Designing a minibinder against a Mixta tetratricopeptide repeat protein

An arginine stood out in the target's binding site, a long, charged side chain next to an isoleucine on a helix otherwise rich in hydrophobic residues. The target was a tetratricopeptide repeat protein from Mixta, or possibly one domain of it, and the binder was a helical miniprotein of 67 residues.

Target sequence: MKKYAISDKAGKKEALEGIAILAHKNKLNENVIRIYVSLFSSNGEYKEAIKVLESLNKESPASALLLQECMLKDRIHHHDLACYKKALSIAENKGVRNTDHLIVLYFSGDKRFNEEKEKYLSHNSNDSIISIFDKERDAVLKEIYPN

Starting binder: DIEDELEELLEEAAENGNFNIIFILRYLLDFVREIENGDDDDDDDEETIRIVIKFFAEYVEKFASSK

Predicted structure:
Amino acid sequence: MKKYAISDKAGKKEALEGIAILAHKNKLNENVIRIYVSLFSSNGEYKEAIKVLESLNKESPASALLLQECMLKDRIHHHDLACYKKALSIAENKGVRNTDHLIVLYFSGDKRFNEEKEKYLSHNSNDSIISIFDKERDAVLKEIYPN
Amino acid sequence: DIEDELEELLEEAAENGNFNIIFILRYLLDFVREIENGDDDDDDDEETIRIVIKFFAEYVEKFASSK
């Protein structure tokens, strides 16, 4: 048990350095950026995570990165429905219909969420991530960002 | 191999109800799949991804034992 506690801080530093290397090599890759930002939020550094995302989304927002920005702001009590609706619009204009689309439907309060969730589950019945959205919005945010 | 390891970690995180880690692992899995579908490269990316996987494997174990 000491082994896990001791490596936690050193392990986070090594992981952050590794992700920074990946982000440098792959600066347009949304998934690498989301991992990088998530290391800040997993450590409770929400303002730092938001600052990175605001910079990236200022001129050329990607729907997934803007969604993450909306959620992080929401987690620190800056709920902004227009943020979610903007992310939804960007996703649909590009034809995105993945789990990020479901998430943005949920948080934007879009009536299509339940129908789209059922479609997703008919082909992905074992995907546990979808079960989180049986909870209320504030509970969902605390499950994703527990610190 | 890396993809299989990530899928196993995702199952563990899901069993533990650790949704924070589930999202991170899904982003990492999506990135690994992008690399495998692209071309090139890169042994360096693979090594770096393993360092990140090791951290989250240890984190998942820590979370499970604290529950």

Every statement about binding came from a computed assessment of the interface, and the structures were likewise predicted, not measured. Each mutant was made from the best design so far, called the parent, and compared with it. All mutations were in the binder.

1. The first mutant combined p.Phe19Asn, p.Phe31Met and p.Thr48Phe. Phe19 had rested on target Ile132 and Glu143, Phe31 on target Leu22, Asn26, Asn29 and Val32, and Thr48 on target Gly18 and Leu22. With these changes, engagement was predicted to be impaired, and the parent stayed. No reliable pose emerged. Exchanging a hydrophobic ring for a small amide at position 19 was a plausible cost, but it was not tested alone.

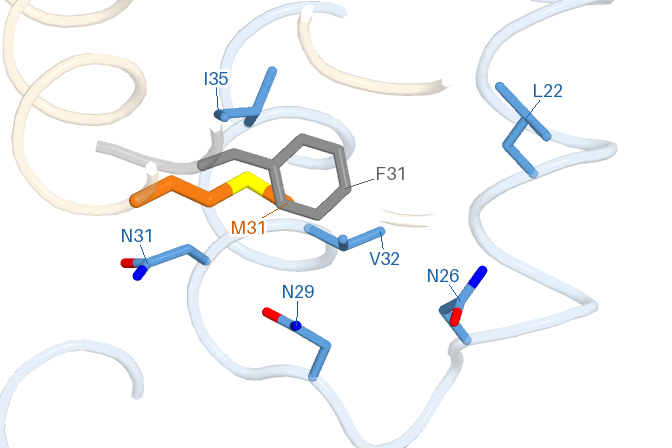
The p.Phe31Met site with target Leu22, Asn26, Asn29 and Val32, showing the old side chain in gray, the new one in orange and target residues in blue. These views use one predicted model apiece and draw its polar contacts as dashes; the description keeps to bonds found in a majority of the models.

2. Next came p.Phe31Ser and p.Glu61Phe. Phe31 had lain against target Leu22 and Val32, while Glu61 had no stable partner. The predicted verdict was a large loss. The mutant could not be placed with confidence, perhaps because serine was too small and polar to cover that hydrophobic patch.

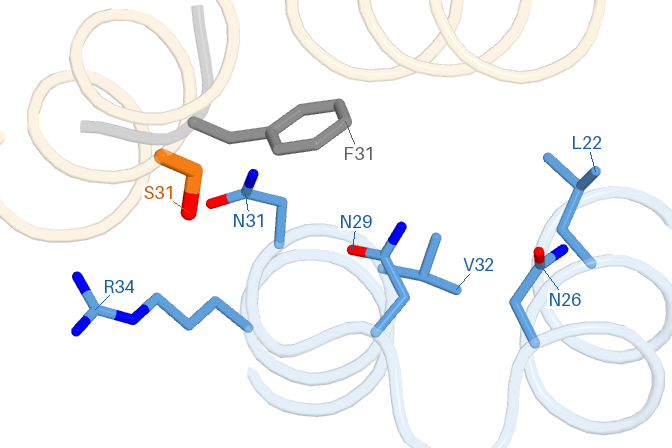
The p.Phe31Ser site with target Leu22, Asn26, Asn29 and Val32.

3. The single mutation p.Asn20Met altered a second-helix residue that had touched target Ile144 and Pro146. It was predicted to enhance affinity, and the mutant became the parent. Met20 kept Pro146 and reached target Ser42 in place of Ile144. A longer, flexible, nonpolar side chain probably fitted this space better than an amide.

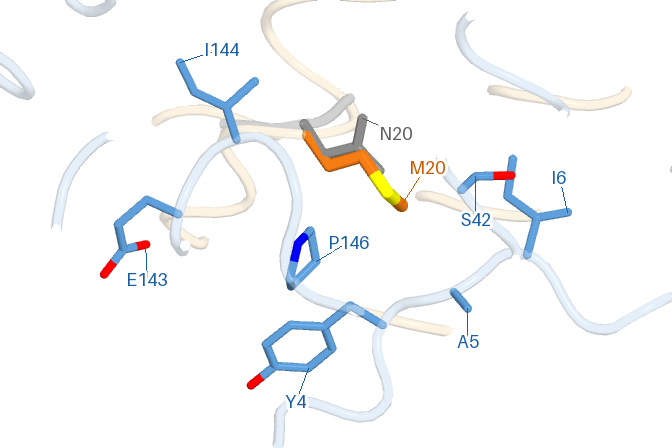
The p.Asn20Met site with target Ser42, Ile144 and Pro146.

4. This mutant carried p.Ile21Val, p.Leu28Lys and p.Phe31Trp. Ile21 had made no lasting contact, Leu28 had leaned on target Ile35, and Phe31 had covered target Leu22 and Val32. Once these were made, the binder was expected to bind far worse, so the parent was kept. The pose was uncertain. A charge beside Ile35 or an oversized ring at position 31 could each have disrupted the packing.

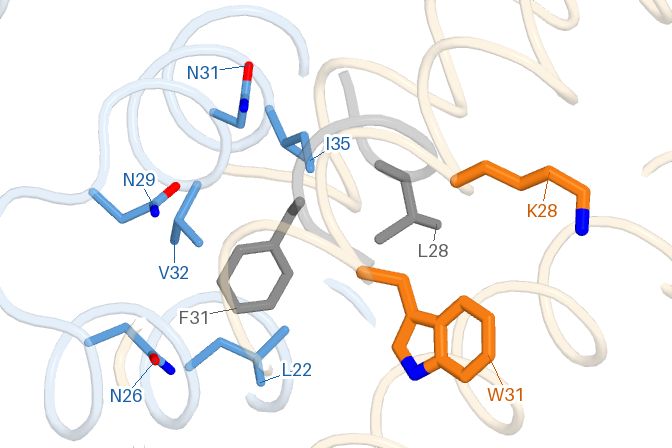
The p.Phe31Trp and p.Leu28Lys sites, laid onto the parent's pose, with target Leu22, Val32 and Ile35.

5. The mutations p.Asp44Asn and p.Phe55Ile lay in the third helix. Asp44 had grazed target Lys25, and Phe55 had spread across target Ile6, Gly11, Lys12 and Ala15. Carrying both, the binder was predicted to bind worse than the parent, which stayed. The pose shifted, Asn44 found no steady partner, and Ile55 met target Glu14 and Ala15. The shorter, branched side chain probably could not replace the ring's broad surface.

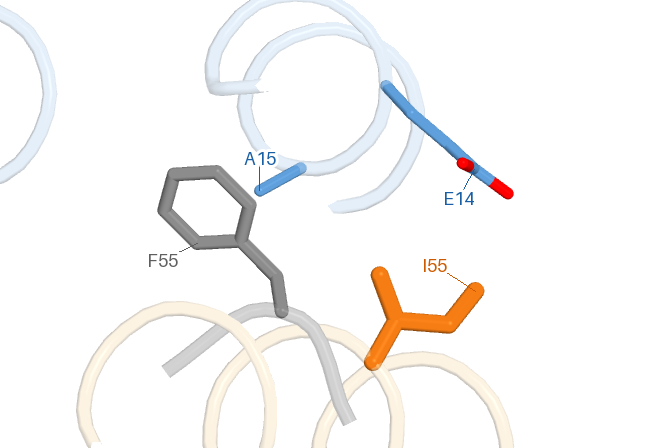
The p.Phe55Ile site with target Glu14 and Ala15, the old binder laid onto the new pose.

6. Here the mutations were p.Ala14Leu, p.Phe23Tyr and p.Asp30Ala. Ala14 had brushed target Ser128, Phe23 had nestled among target Ile103, Ile129 and Ile144, and Asp30 had lightly touched target Asn31 and Arg34. Engagement was predicted to be severely impaired, and the set was dropped. No dependable pose was found. Burying a hydroxyl among isoleucines may have been costly, although the other mutations could have contributed.

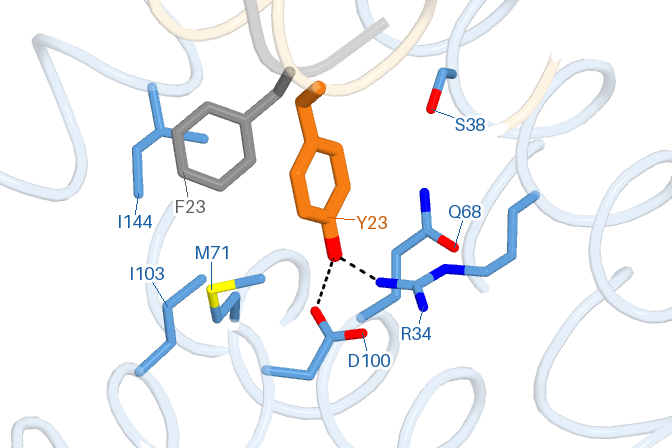
The p.Phe23Tyr site with target Asp100, Ile103 and Ile144.

7. This mutant joined p.Phe19Gly, p.Phe31Leu, p.Glu34Ser and p.Phe63Arg. Phe19 had touched target Ile132 and Glu143, Phe31 the patch around target Leu22, and Phe63 target Tyr4, while Glu34 had hydrogen-bonded to target Asn29 and Asn31. The computed verdict was a heavy loss, leaving the parent in place. With no trustworthy pose, the cause stayed open, though glycine would both remove packing surface and tend to loosen the helix.

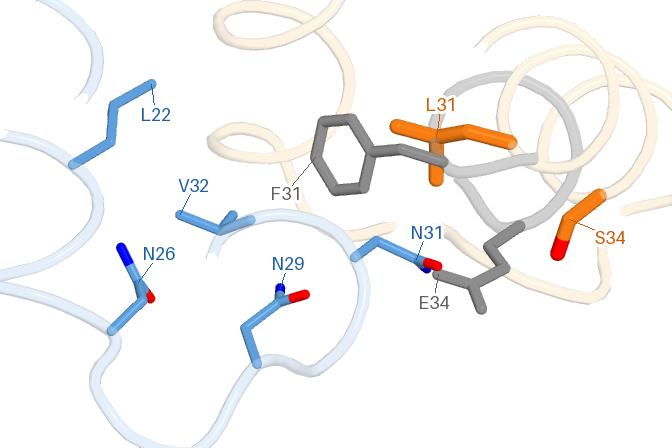
The p.Phe31Leu and p.Glu34Ser sites with target Leu22, Asn29, Asn31 and Val32.

8. The mutations p.Phe23Ile, p.Ile24Thr and p.Phe31Leu all fell on the second helix. Phe23 had occupied the target's isoleucine cluster, Ile24 had touched target Ser38, and Phe31 had reached target Leu22 and Val32. Together they were predicted to reduce affinity sharply, and they were not kept. In a shifted pose, Ile23 retained only target Ile129, Thr24 hydrogen-bonded to Ser38, and Leu31 met target Val32 and Ile35. The new hydrogen bond apparently could not make up for thinner hydrophobic packing.

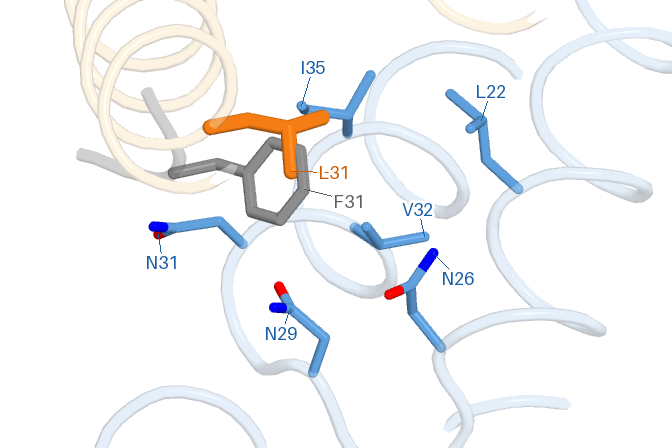
The p.Phe31Leu site with target Leu22, Val32 and Ile35.

9. The next mutant combined p.Phe31Leu, p.Thr48Phe and p.Phe55Tyr. Phe31 and Thr48 had shared target Leu22, and Phe55 had lain near target Lys12 and Ala15. With these made, the binder was expected to bind better, and it became the parent. The pose shifted. Leu31 touched target Asn31 and Val32, while Phe48 spanned target Ile19, Leu22, Val32 and Ile35. Tyr55 lay against target Lys12, Leu16 and Leu39 and hydrogen-bonded to Asn43. Phe48 seemed to take over space vacated at position 31, and tyrosine added a polar anchor while keeping a ring. Both Leu31 and Phe48 had appeared in poorer mutants, so the credit belonged to the combination.

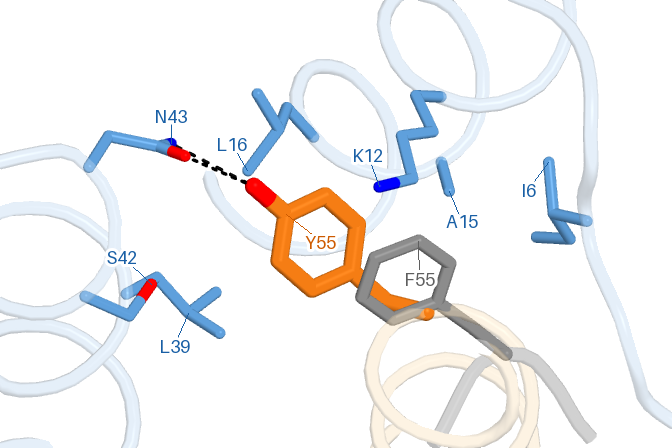
The p.Phe55Tyr site with target Lys12, Leu16, Leu39 and Asn43.

10. Then came p.Gly17Asn, p.Glu34Asn and p.Glu47Ile. Gly17, in a loop, had skimmed target Glu143, Glu34 had hydrogen-bonded to target Asn29 and Asn31, and Glu47 had rested on target Leu22. Carrying these, the binder was predicted to bind far worse than the parent, which stayed. Asn17 still only skimmed Glu143, Asn34 lost the hydrogen bonds, and Ile47 had no steady contact. Asparagine was probably too short to do glutamate's job, though the other changes may have shared the blame.

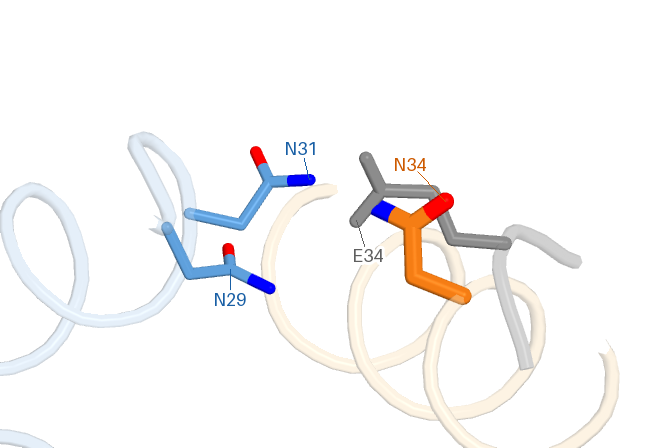
The p.Glu34Asn site with target Asn29 and Asn31.

11. The third helix received p.Asp45Gln, p.Arg50Glu, p.Lys54Ala and p.Tyr59Glu. Asp45 had hydrogen-bonded to target Asn26, Arg50 had no regular partner, Lys54 had touched target Ile6, and Tyr59 had hydrogen-bonded to the backbone of target Ser42. Engagement was predicted to be enhanced, making this the new parent. Gln45 kept the bond to Asn26, and Ala54 stayed against Ile6 and added a backbone-to-backbone hydrogen bond with it. Neither new glutamate held a steady contact. Alanine may have let the backbones approach, but the contacts did not fully explain the gain.

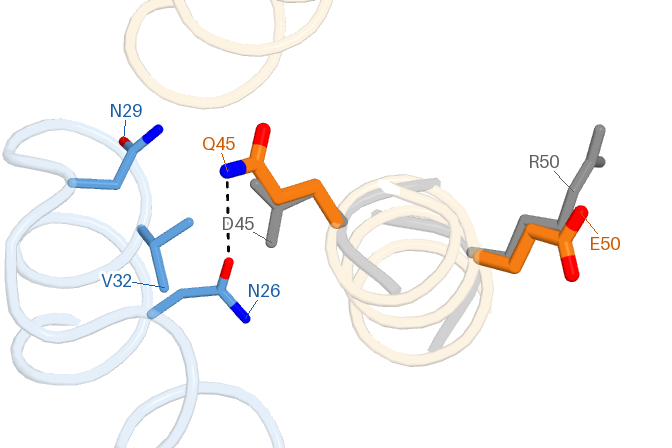
The p.Asp45Gln and p.Arg50Glu sites with target Asn26, Asn29 and Val32.

12. This mutant paired p.Ile22Thr with p.Arg26His. Ile22 had just reached target Ser128, while Arg26 had touched target Thr99 and Ile129, hydrogen-bonding to Thr99 and forming a salt bridge with target Asp127. The predicted verdict was a gain, and both mutations were carried forward. Thr22 settled on Ile129. His26 still touched Thr99 and Ile129, but its polar partner was now target Asp100. Binder Met20 also gained a backbone hydrogen bond with target Glu143. The smaller side chains perhaps seated the helix more snugly, outweighing the lost salt bridge.

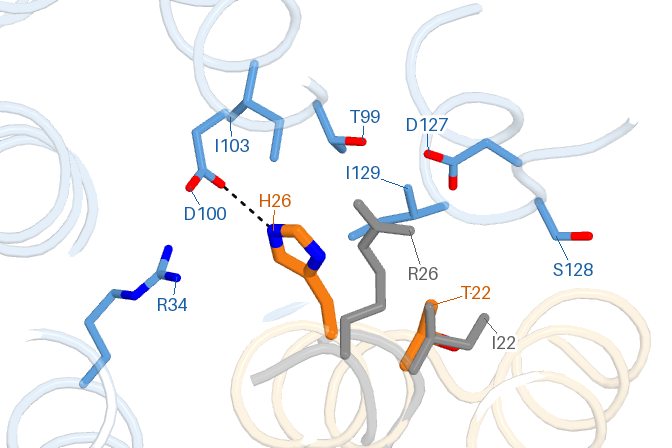
The p.Arg26His and p.Ile22Thr sites with target Thr99, Asp100, Asp127 and Ile129.

13. The next set was p.Glu47Phe, p.Phe56Arg, p.Ala57Thr and p.Glu61Thr. Glu47 had touched target Leu22, Phe56 target Leu39 and Ser42, and Ala57 target Ala5, while Glu61 had no fixed partner. The set was predicted to reduce affinity greatly and was discarded. No convincing pose remained. A charged arginine against Leu39 was a likely culprit, but it was not isolated.

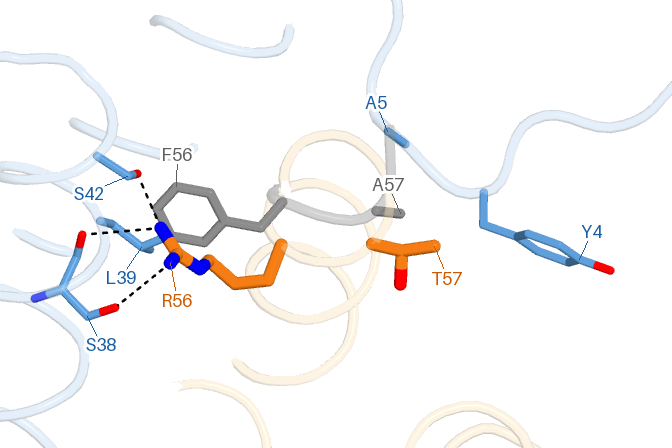
The p.Phe56Arg and p.Ala57Thr sites with target Ala5, Leu39 and Ser42.

14. This mutant carried p.Met20Ser and p.Tyr27Gln. Met20 had bridged target Ser42 and Pro146, and Tyr27 had lain on target Arg34 and Ile35. With both made, the binder was expected to bind far worse, so the parent stayed. Ser20 kept Pro146 and the Glu143 backbone bond and hydrogen-bonded to the backbone of target Ile144, but lost Ser42. Gln27 kept Arg34 and hydrogen-bonded to target Ser38, but lost Ile35. Added hydrogen bonds again seemed a poor exchange for nonpolar surface.

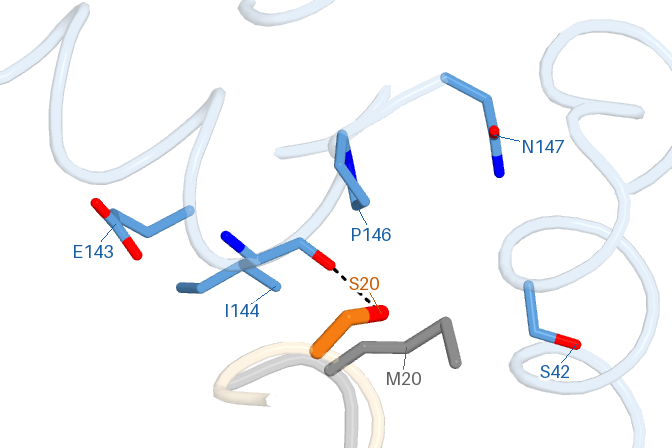
The p.Met20Ser site with target Ser42, Glu143, Ile144 and Pro146.

15. Here p.Met20Ser and p.Tyr27Gln were joined by p.Phe23Leu, at the ring that had touched target Ile103, Ile129 and Ile144. Carrying all three, the binder was predicted to bind far worse than the unchanged parent. Ser20 touched target Ile144 and Pro146, Gln27 behaved as before, and Leu23 reached only Ile129. Leucine appeared too small for the cluster, but its cost could not be read from a background that was already poor.

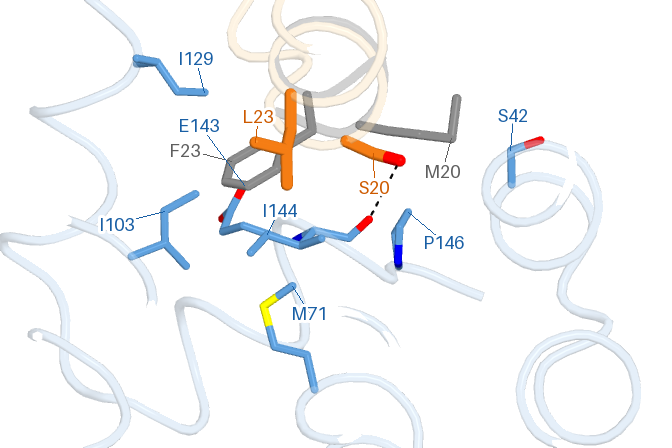
The p.Met20Ser and p.Phe23Leu sites with target Ser42, Ile103, Ile129, Ile144 and Pro146.

16. The mutation p.Tyr27Gln was then made alone, replacing the ring that lay on target Arg34 and Ile35. Engagement was predicted to be impaired, and Tyr27 was retained. Gln27 touched both residues and hydrogen-bonded to target Ser38, but binder His26 lost its bond to target Asp100. A flat ring probably covered the arginine and isoleucine better. The drop was smaller than in mutant 14, suggesting that Ser20 had carried its own penalty there.

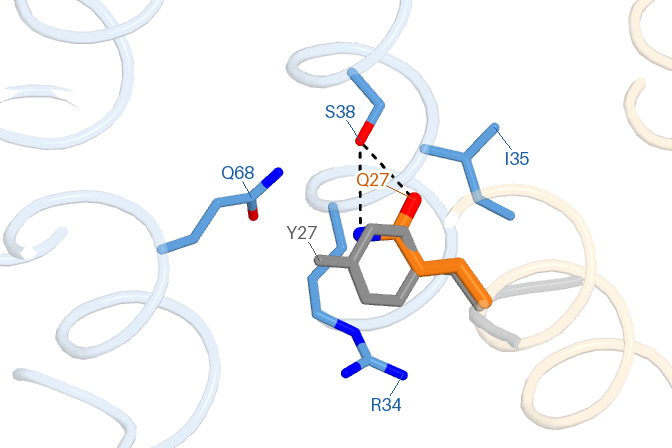
The p.Tyr27Gln site with target Arg34, Ile35 and Ser38.

17. This mutant combined p.Phe19Val with p.Tyr27Gln. Phe19 had touched target Ile129, Ile132, Glu143 and Ile144, and Tyr27 target Arg34 and Ile35. The computed verdict was a loss, and the parent stayed. Val19 gave up only Ile129, and Gln27 again bonded to target Ser38. Since Gln27 alone had caused a comparable decline, valine could not be assigned a clear cost.

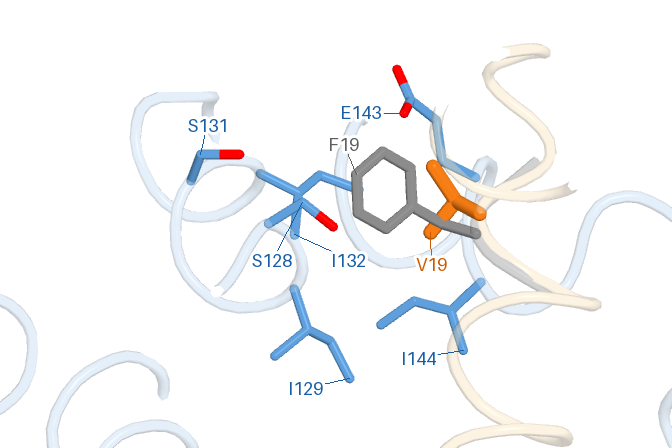
The p.Phe19Val site with target Ile129, Ile132, Glu143 and Ile144.

The best design overall was mutant 12, which accumulated the mutations of mutants 3, 9 and 11 along with its own. It was predicted to bind far better than the starting binder, with a confidently modelled interface.

Final binder: DIEDELEELLEEAAENGNFMITFILHYLLDLVREIENGDDDDDDQEEFIEIVIAYFAEEVEKFASSK

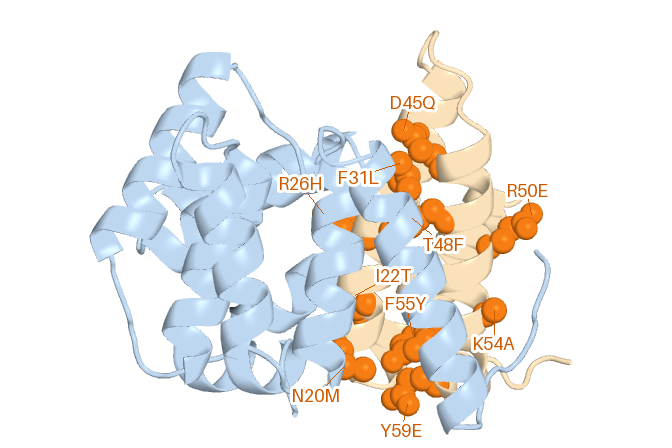
The whole final complex, with the target in pale blue, the binder in pale orange and side chains that differ from the start as orange spheres.

The predictions favored broad hydrophobic packing from the binder's second and third helices. On the second, the clearest evidence supported methionine at position 20, between target Ser42 and Pro146, and tyrosine at 27, over target Arg34 and Ile35. The best design also kept a hydrophobic residue at 19 and phenylalanine at 23 against the target's isoleucine cluster, and leucine at 28 against target Ile35. On the third, the predictions favored phenylalanine at 48 beside the smaller Leu31, tyrosine at 55 reaching target Asn43, and a retained Phe56 on target Leu39.

Around that core, the favored polar contacts were binder His26 with target Asp100, Glu34 with target Asn29 and Asn31, and Gln45 with target Asn26. Thr22 sat against target Ile129 and Ala54 against target Ile6. Most of these choices were tested only in groups. The predictions argued against mutants that put charges on the hydrophobic face, altered Phe23, shortened Glu34, or gave up nonpolar surface for an extra hydrogen bond.